Mutations at the interface of a nanobody designed against ketohydroxyglutarate aldolase

Target sequence, ketohydroxyglutarate aldolase (possibly one domain of it): MSGAEVHVYVITISTQHPLEPVVSELQSRGLQVKQVLAALGQVIGEGSEDVAEKLRGISAVESVDAQQQYRALDDDA

Starting nanobody sequence: DVQLVESGGGLVQPGGSLRLSCAASGFTSNNYALGWFRQAPGKEREFIGAILLSMGIIFYAVSVKGRFTISRDNSKNTLYLQMNSLRPEDTAVYYCAAIYVGDGNSFVQEIYWGQGTLVTVSS

Modelled complex:
């Protein structure tokens, strides 16, 4: 039932919360965690837009930002 | 060892643009994120954006989204920060950083810092 569209999200987590429990909650809400960026207080994961909306309701989550799959901009000078 | 050298800082007017460079070397694997932080006078160091090398994903802090662009010259191991629509609140020392992220499950990550380059946005 959830949408077929899966996007990469960057989740910014408040420094007031231990990171590990928050990552576990993100997973329980349906986020497929791809990389924990503990030094940045961020998590990269995949999910539908419905999942992203659920994550935004978590008090420890400061933001959920969708990312384009295209990475480095080639900028040869 | 990982070494990072920033350049390109300077004085620029509000609404202007500036491009920072970071010569980055010493990586033994793709288990790093390369990115930019800044520290304004009297404030804590703030994350700007980074590229996760293993996935090629670039991500940004909300405060700069849409105005700053990160890119990387793979052949020269150079990370860039293109800053557009600059505001006085963007005034800060800008730091290039390499974050050792491990295998994706690690919660212990080391950060290697450059020396910083000053950007002043003032009319």
């Amino acid at each position: 039932m959830s949408g077929a569209e899966v996007h990469v999200y960057v989740i910014t987590i408040s420094t007031q919360h231990p990171l590990e429990p928050v990552v576990s909650e993100l997973q329980s809400r349906g986020l497929q965690v791809k990389q924990v960026l503990a030094a940045l207080g961020q998590v990269i994961g995949e999910g539908s837009e419905d999942v992203a909306e659920k994550l935004r309701g978590i008090s420890a989550v400061e933001s959920v930002d969708a990312q384009q799959q295209y990475r480095a901009l080639d900028d040869d000078a | 060892d990982v070494q990072l050298v920033e350049s390109g800082g300077g004085l620029v007017q509000p609404g202007g643009s500036l491009r920072l460079s970071c010569a980055a070397s010493g990586f033994t694997s793709n288990n790093y994120a390369l990115g930019w932080f800044r520290q304004a006078p009297g404030k804590e160091r703030e994350f700007i954006g980074a590229i996760l090398l293993s996935m090629g994903i670039i991500f940004y802090a909300v405060s700069v989204k849409g105005r700053f662009t990160i890119s990387r010259d793979n052949s020269k191991n150079t990370l860039y920060l293109q800053m557009n629509s600059l505001r006085p609140e963007d005034t800060a020392v800008y730091y290039c950083a390499a974050i050792y992220v491990g295998d994706g499950n690690s919660f212990v990550q080391e950060i290697y810092w450059g020396q910083g380059t000053l950007v002043t946005v003032s009319s």

The site centred on target strand residues K34 to L37 and the helical A38, A39 and L40 that follow. Around them lay the target's V8, V10, Q42 and I44 in strands, L19, E20 and V23 in a helix, and Q67 to Y70 in a loop. The nanobody began with CDR2 against the strands, framework F37 and F47 against target L40, and CDR3 reaching across to the E20 helix. Numbering is sequential along each chain and follows no antibody scheme.

All structures and outcomes here were predicted rather than measured, and real binding may differ. Each mutant was made from and compared with the working design, the best up to that point.

With N105G/F107V/Q109E in CDR3, the modelled interface held about level, and the starting design was retained. F107 had rested against target L19, E20, V23 and V36, while Q109 had hydrogen-bonded to the target backbone at V36, A38 and A39. Neither replacement found a lasting partner, position 105 had none either way, and the binder moved. The contacts do not explain why these losses cost so little.

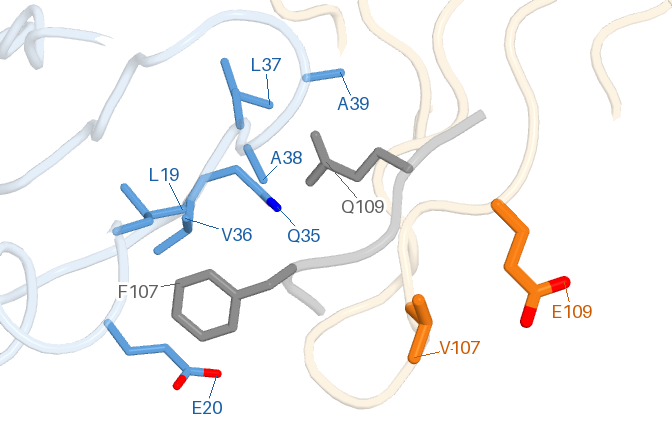
Q109E and F107V near target L19, E20 and Q35 to A39, with old side chains in gray, new ones in orange and target residues in blue. Only one of the repeated predictions is pictured each time, with dashes for its possible hydrogen bonds; some don't hold up in repeat predictions, and the text doesn't count them.

G56N/F107R improved the modelled interface and was carried forward. R107 gave up target L19 and V23 but stayed against V36 and formed a salt bridge with E20. N56, in CDR2, made no consistent contact, and binder G104 lost its backbone hydrogen bond with target V36. The charge pair may have helped in this pose, though the mutations were not separated.

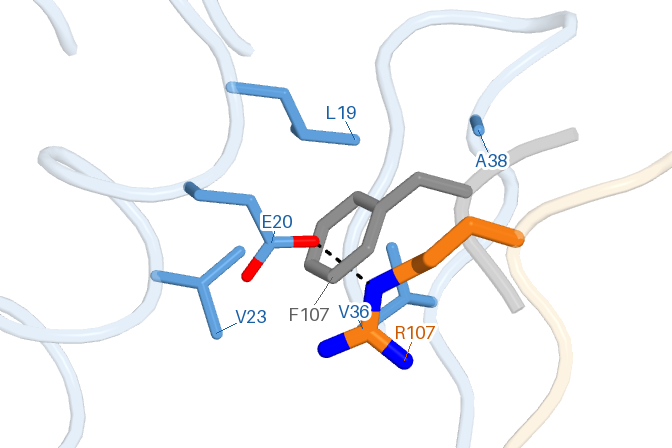
F107R beside target L19, E20, V23, V36 and A38.

The modelled interface deteriorated with M55W/S106M/Q109P, and the binder could no longer be placed reliably. M55 in CDR2 had lain against target K34 and I44, while S106 in CDR3 only grazed target V36. Tryptophan may have been too bulky, and proline may have distorted CDR3 where Q109 had met the target backbone, but neither cause could be confirmed.

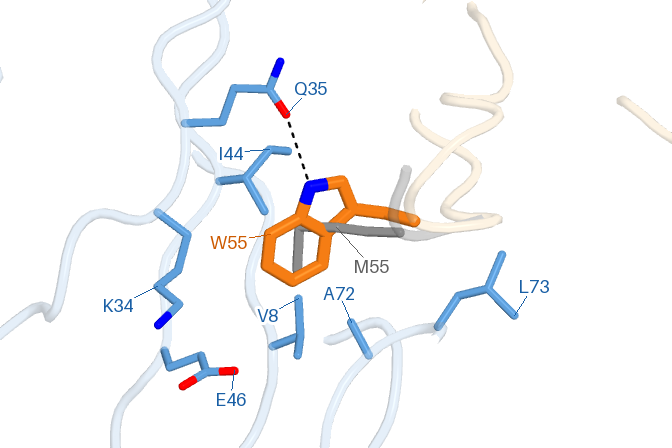
M55W with target V8, K34, Q35, I44 and E46.

L52F/V101G/R107K made the modelled interface deteriorate. In CDR2, F52 reached beyond target Q35 to L37 and I44. In CDR3, however, G101 lost valine's packing on target Q35 and L37 and its backbone hydrogen bond to Q35, and K107 did not keep the salt bridge with target E20. The binder shifted, taking F59 off target L37 and L40. These losses probably outweighed the wider reach of F52.

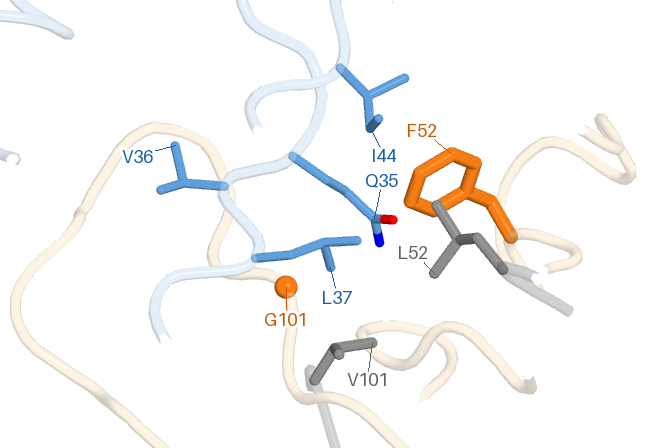
L52F and V101G near target Q35, V36, L37 and I44.

With A50F/I99W/G104L, the modelled interface deteriorated sharply, leaving no dependable pose. Binder A50 had brushed target L40, I99 had packed against it, and G104 had skimmed target K34 to V36. All three replacements were larger, so crowding is a likely cause, particularly where framework aromatics already met target L40.

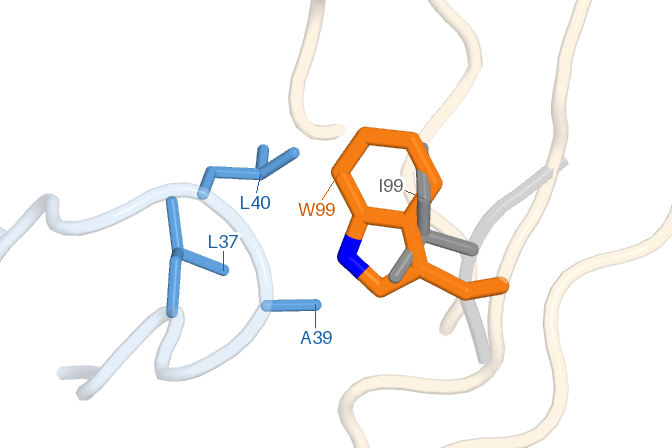
I99W near target L37, A39 and L40, with the mutant laid onto the earlier design's pose.

After A33V/F59W the modelled interface improved, and both mutations were kept. F59 in CDR2 had contacted target V10, L37, L40 and Q42. In an adjusted pose, W59 covered target V10, L37 and I44 and hydrogen-bonded to Q42. An indole seems suited to this patch, offering a broad nonpolar face and an NH for the neighbouring amide. Binder V33, in CDR1, came lightly against target L37 and L40 and may have contributed.

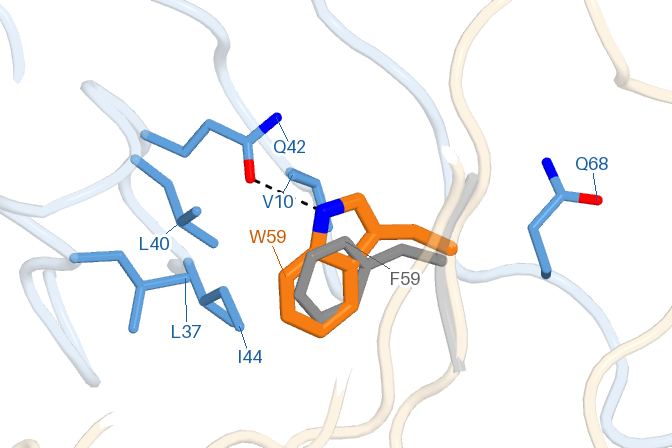
F59W among target V10, L37, L40, Q42 and I44, with the old binder laid onto the new pose.

V33A/L52I caused the modelled interface to deteriorate. Returning to alanine removed binder position 33's light touch on target L37 and L40, and I52 only skimmed target Q35 and I44, where leucine had packed. The binder also moved. Losing these contacts with nothing in exchange probably mattered, but the cost cannot be divided between the mutations.

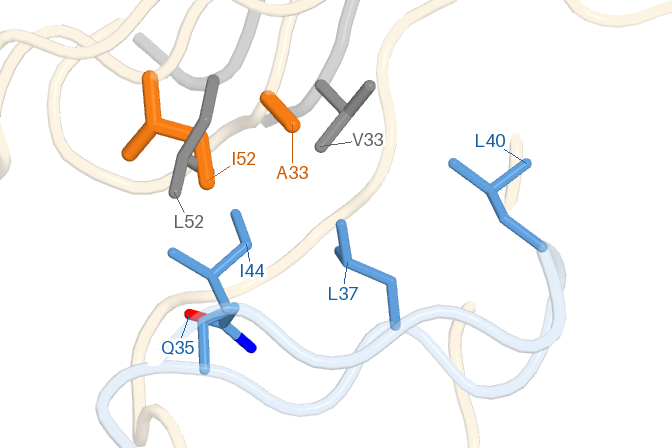
L52I and V33A near target Q35, L37, L40 and I44.

The modelled interface also deteriorated with I57V/V101Y/R107H. The shorter V57 in CDR2 eased away from target V8 and Q67. Y101 added packing on target L37 but lost the backbone hydrogen bond to Q35. H107 exchanged the salt bridge with target E20 for a hydrogen bond and left V36 and A38, so reduced coverage there may have contributed.

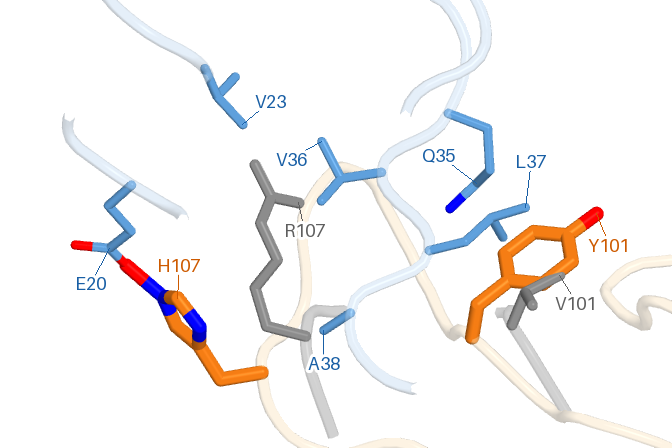
R107H and V101Y near target E20, V23 and Q35 to A38.

I58Q/G102T/Q109L led the modelled interface to deteriorate. T102 gained a backbone hydrogen bond to target Q35, but Q58 loosened the contact with target Y70, and the binder shifted. L109 kept neither glutamine's hydrogen bonds nor its packing on target L37 and A38. A purely nonpolar side chain is probably a poor match for the exposed backbone there.

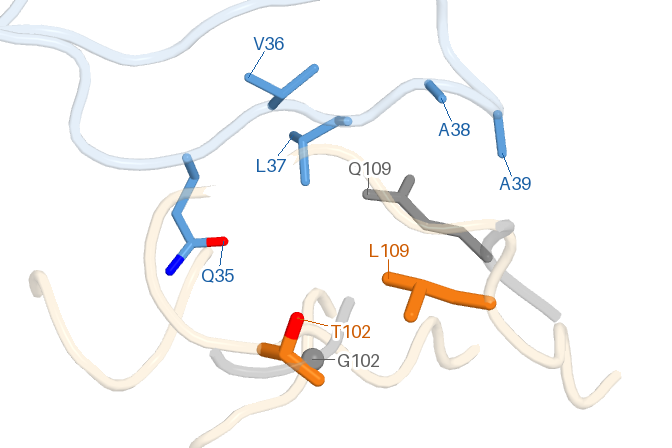
Q109L and G102T along target Q35 to A39.

With V33A/V101P/I111L the modelled interface deteriorated. Proline, which has no backbone NH, lost the hydrogen bond and most of the packing with target Q35. The binder moved and R107 lost its salt bridge with target E20. Binder A33 still grazed target L37, and L111 kept target A39, leaving proline as the likeliest, though unproven, cause.

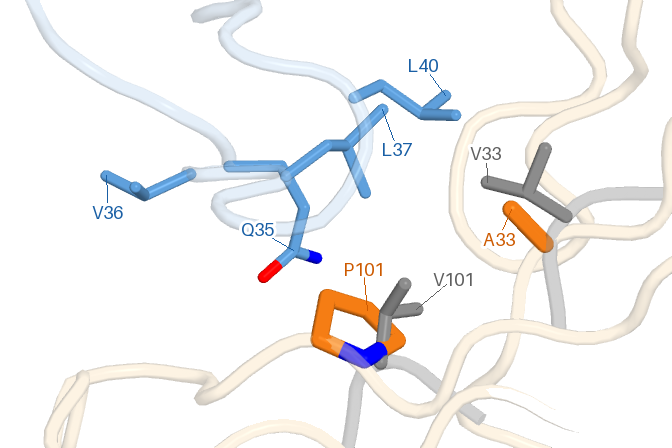
V101P and V33A near target Q35, V36, L37 and L40.

I57V/D103G/V108Y improved the modelled interface and became the working design. V57 stayed against target V8 but let go of Q67, and CDR3 positions 103 and 108 had no persistent target contact before or after. The salt bridge between R107 and target E20 disappeared, suggesting that it was dispensable. The contacts do not account for this gain.

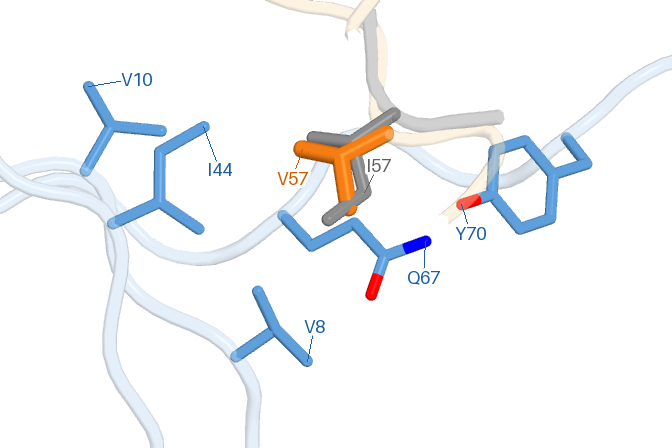
I57V near target V8, V10, I44, Q67 and Y70.

The modelled interface deteriorated greatly with M55F/V101S. M55 had spanned target V8, K34 and I44, whereas F55 reached only K34. S101 stayed on target Q35 and added a backbone hydrogen bond, but V57 came off target V8 and Q109 off target A38. Together with the earlier tryptophan mutant, this suggests that flexible methionine fits position 55 better than a rigid ring.

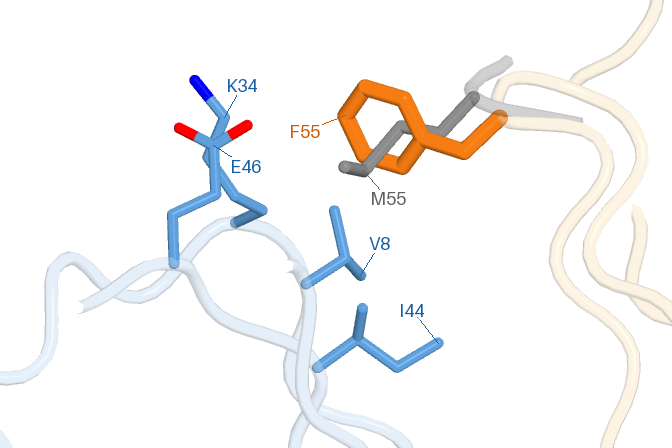
M55F beside target V8, K34, I44 and E46.

V57I/V101Q/R107L made the modelled interface deteriorate markedly. I57 kept target V8, Q101 lay on target L37 as well as Q35, and L107 packed on target L19, E20 and V36, where arginine had only brushed E20 and A38. Since packing increased, the contacts offer no clear explanation.

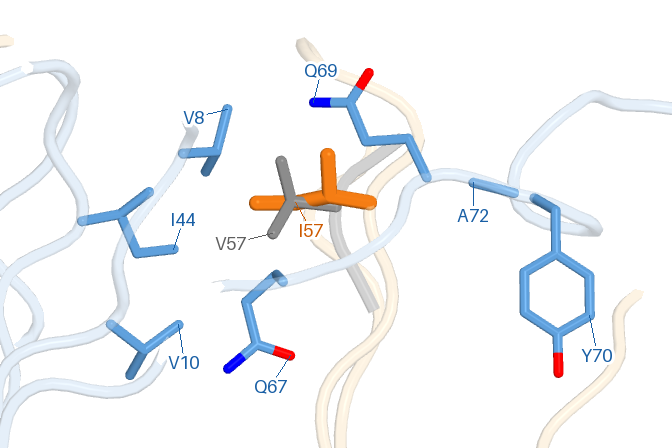
V57I near target V8, V10, I44, Q67, Q69 and Y70.

With L52S/R107F/Q109K the modelled interface improved, and all three mutations were kept. S52 traded packing on target Q35 and I44 for a hydrogen bond to Q35. In the shifted pose, binder S54 also hydrogen-bonded to that glutamine and M55 packed against it. The restored F107 covered target L19, E20, V23 and V36, while K109 lay on target A38 and A39 without glutamine's hydrogen bonds. A small polar residue at 52 may have let CDR2 settle around target Q35, but no mutation was tested alone.

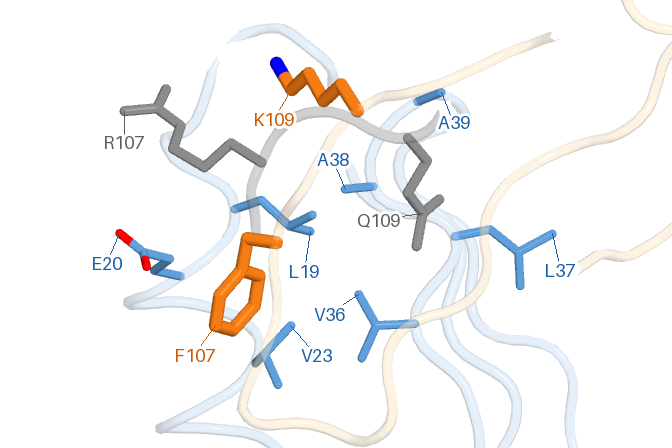
Q109K and R107F near target L19, E20, V23 and V36 to A39.

N56M/V57N caused the modelled interface to deteriorate severely. M56 preserved asparagine's packing and backbone hydrogen bond with target Y70, but N57 kept only target Q67, where valine had also met Q69. Backbone hydrogen bonds from binder M55 to target Q69 and from binder G102 to target V36 were lost too. A polar residue at 57 may have unsettled the fit against the target loop.

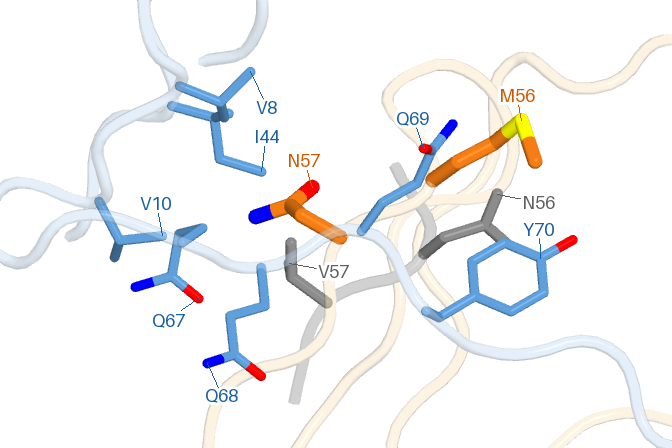
V57N and N56M near target V8, V10, I44 and Q67 to Y70.

The modelled interface deteriorated steeply with S52E/F107G. Glycine left nothing to cover target L19, E20, V23 and V36. E52 still hydrogen-bonded to target Q35 and added packing on Q35 and I44, but the binder moved, and its S54 and M55 lost their contacts with Q35. Losing the ring had been tolerated in the first mutant, so the disturbance of CDR2 may share the blame.

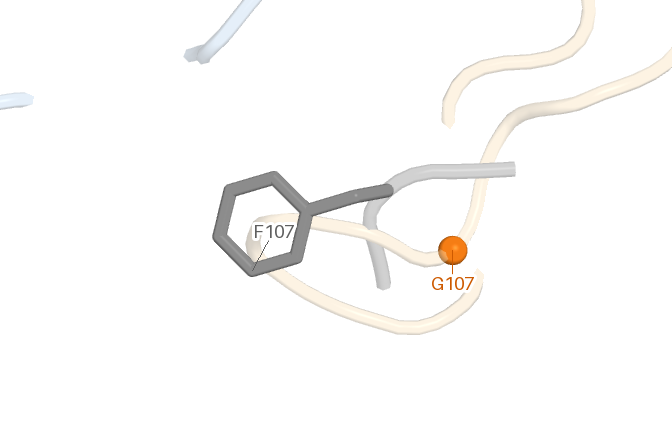
F107G, with the old binder laid onto the new pose and no target residue near enough to be drawn.

After W59F/G102Y the modelled interface deteriorated substantially. F59 retained target V10, L37 and I44 and added packing on L40 and Q42, but could not replace the indole's hydrogen bond to Q42. Y102 lost glycine's backbone pairing with target V36 and found no other partner, while M55 lost its backbone hydrogen bond to target Q69. The extra packing apparently did not make up for these polar contacts.

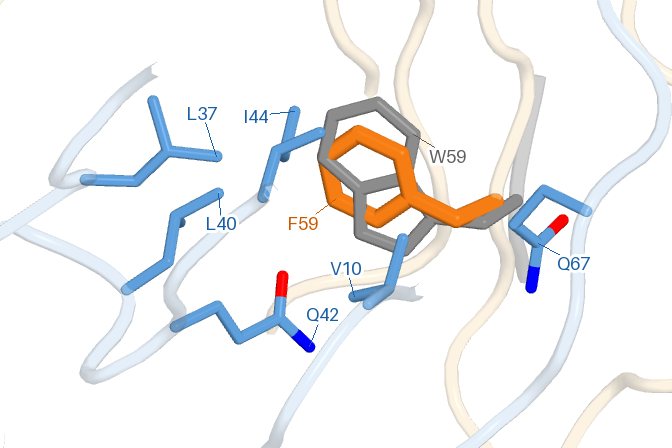
W59F among target V10, L37, L40, Q42 and I44.

The best design overall was the one produced by L52S/R107F/Q109K. It differed from the start by A33V/L52S/G56N/I57V/F59W/D103G/V108Y/Q109K, and its interface was confidently predicted and far better in the model than the original.

Final nanobody sequence: DVQLVESGGGLVQPGGSLRLSCAASGFTSNNYVLGWFRQAPGKEREFIGAISLSMNVIWYAVSVKGRFTISRDNSKNTLYLQMNSLRPEDTAVYYCAAIYVGGGNSFYKEIYWGQGTLVTVSS

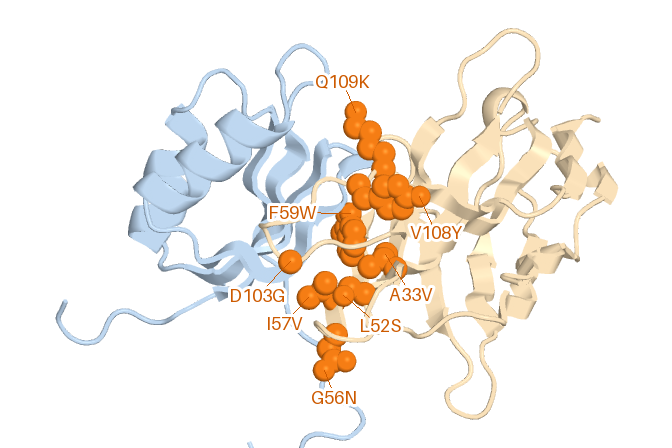
The final complex, with the target in pale blue, the binder in pale orange and side chains that differ from the start as orange spheres.

The predictions favored a nonpolar core around target L37 and L40, supplied by binder V33, F37, F47, I99 and V101, with tryptophan at 59 covering the strands and hydrogen-bonding to target Q42. In CDR2 they favored small hydroxyl side chains at 52 and 54 for target Q35, flexible methionine at 55, and aliphatic residues at 57 and 58 along the target loop, where the backbone of N56 paired with target Y70. In CDR3 the preferred arrangement had glycine at 102 against the backbone of target V36, phenylalanine at 107 on the E20 helix, and lysine at 109 with isoleucine at 111 beside target A39. Arginine at 107 and glutamine at 109 served in earlier poses.

The predictions disfavored mutants with aromatics at 55, added bulk at 50, 99 and 104 together, proline at 101 or 109, leucine at 109, polar residues at 57 or 58, or a side chain at 102. No replacement of V101 appeared in an improved design. Because every mutant combined mutations, these preferences are inferences about each position in its context.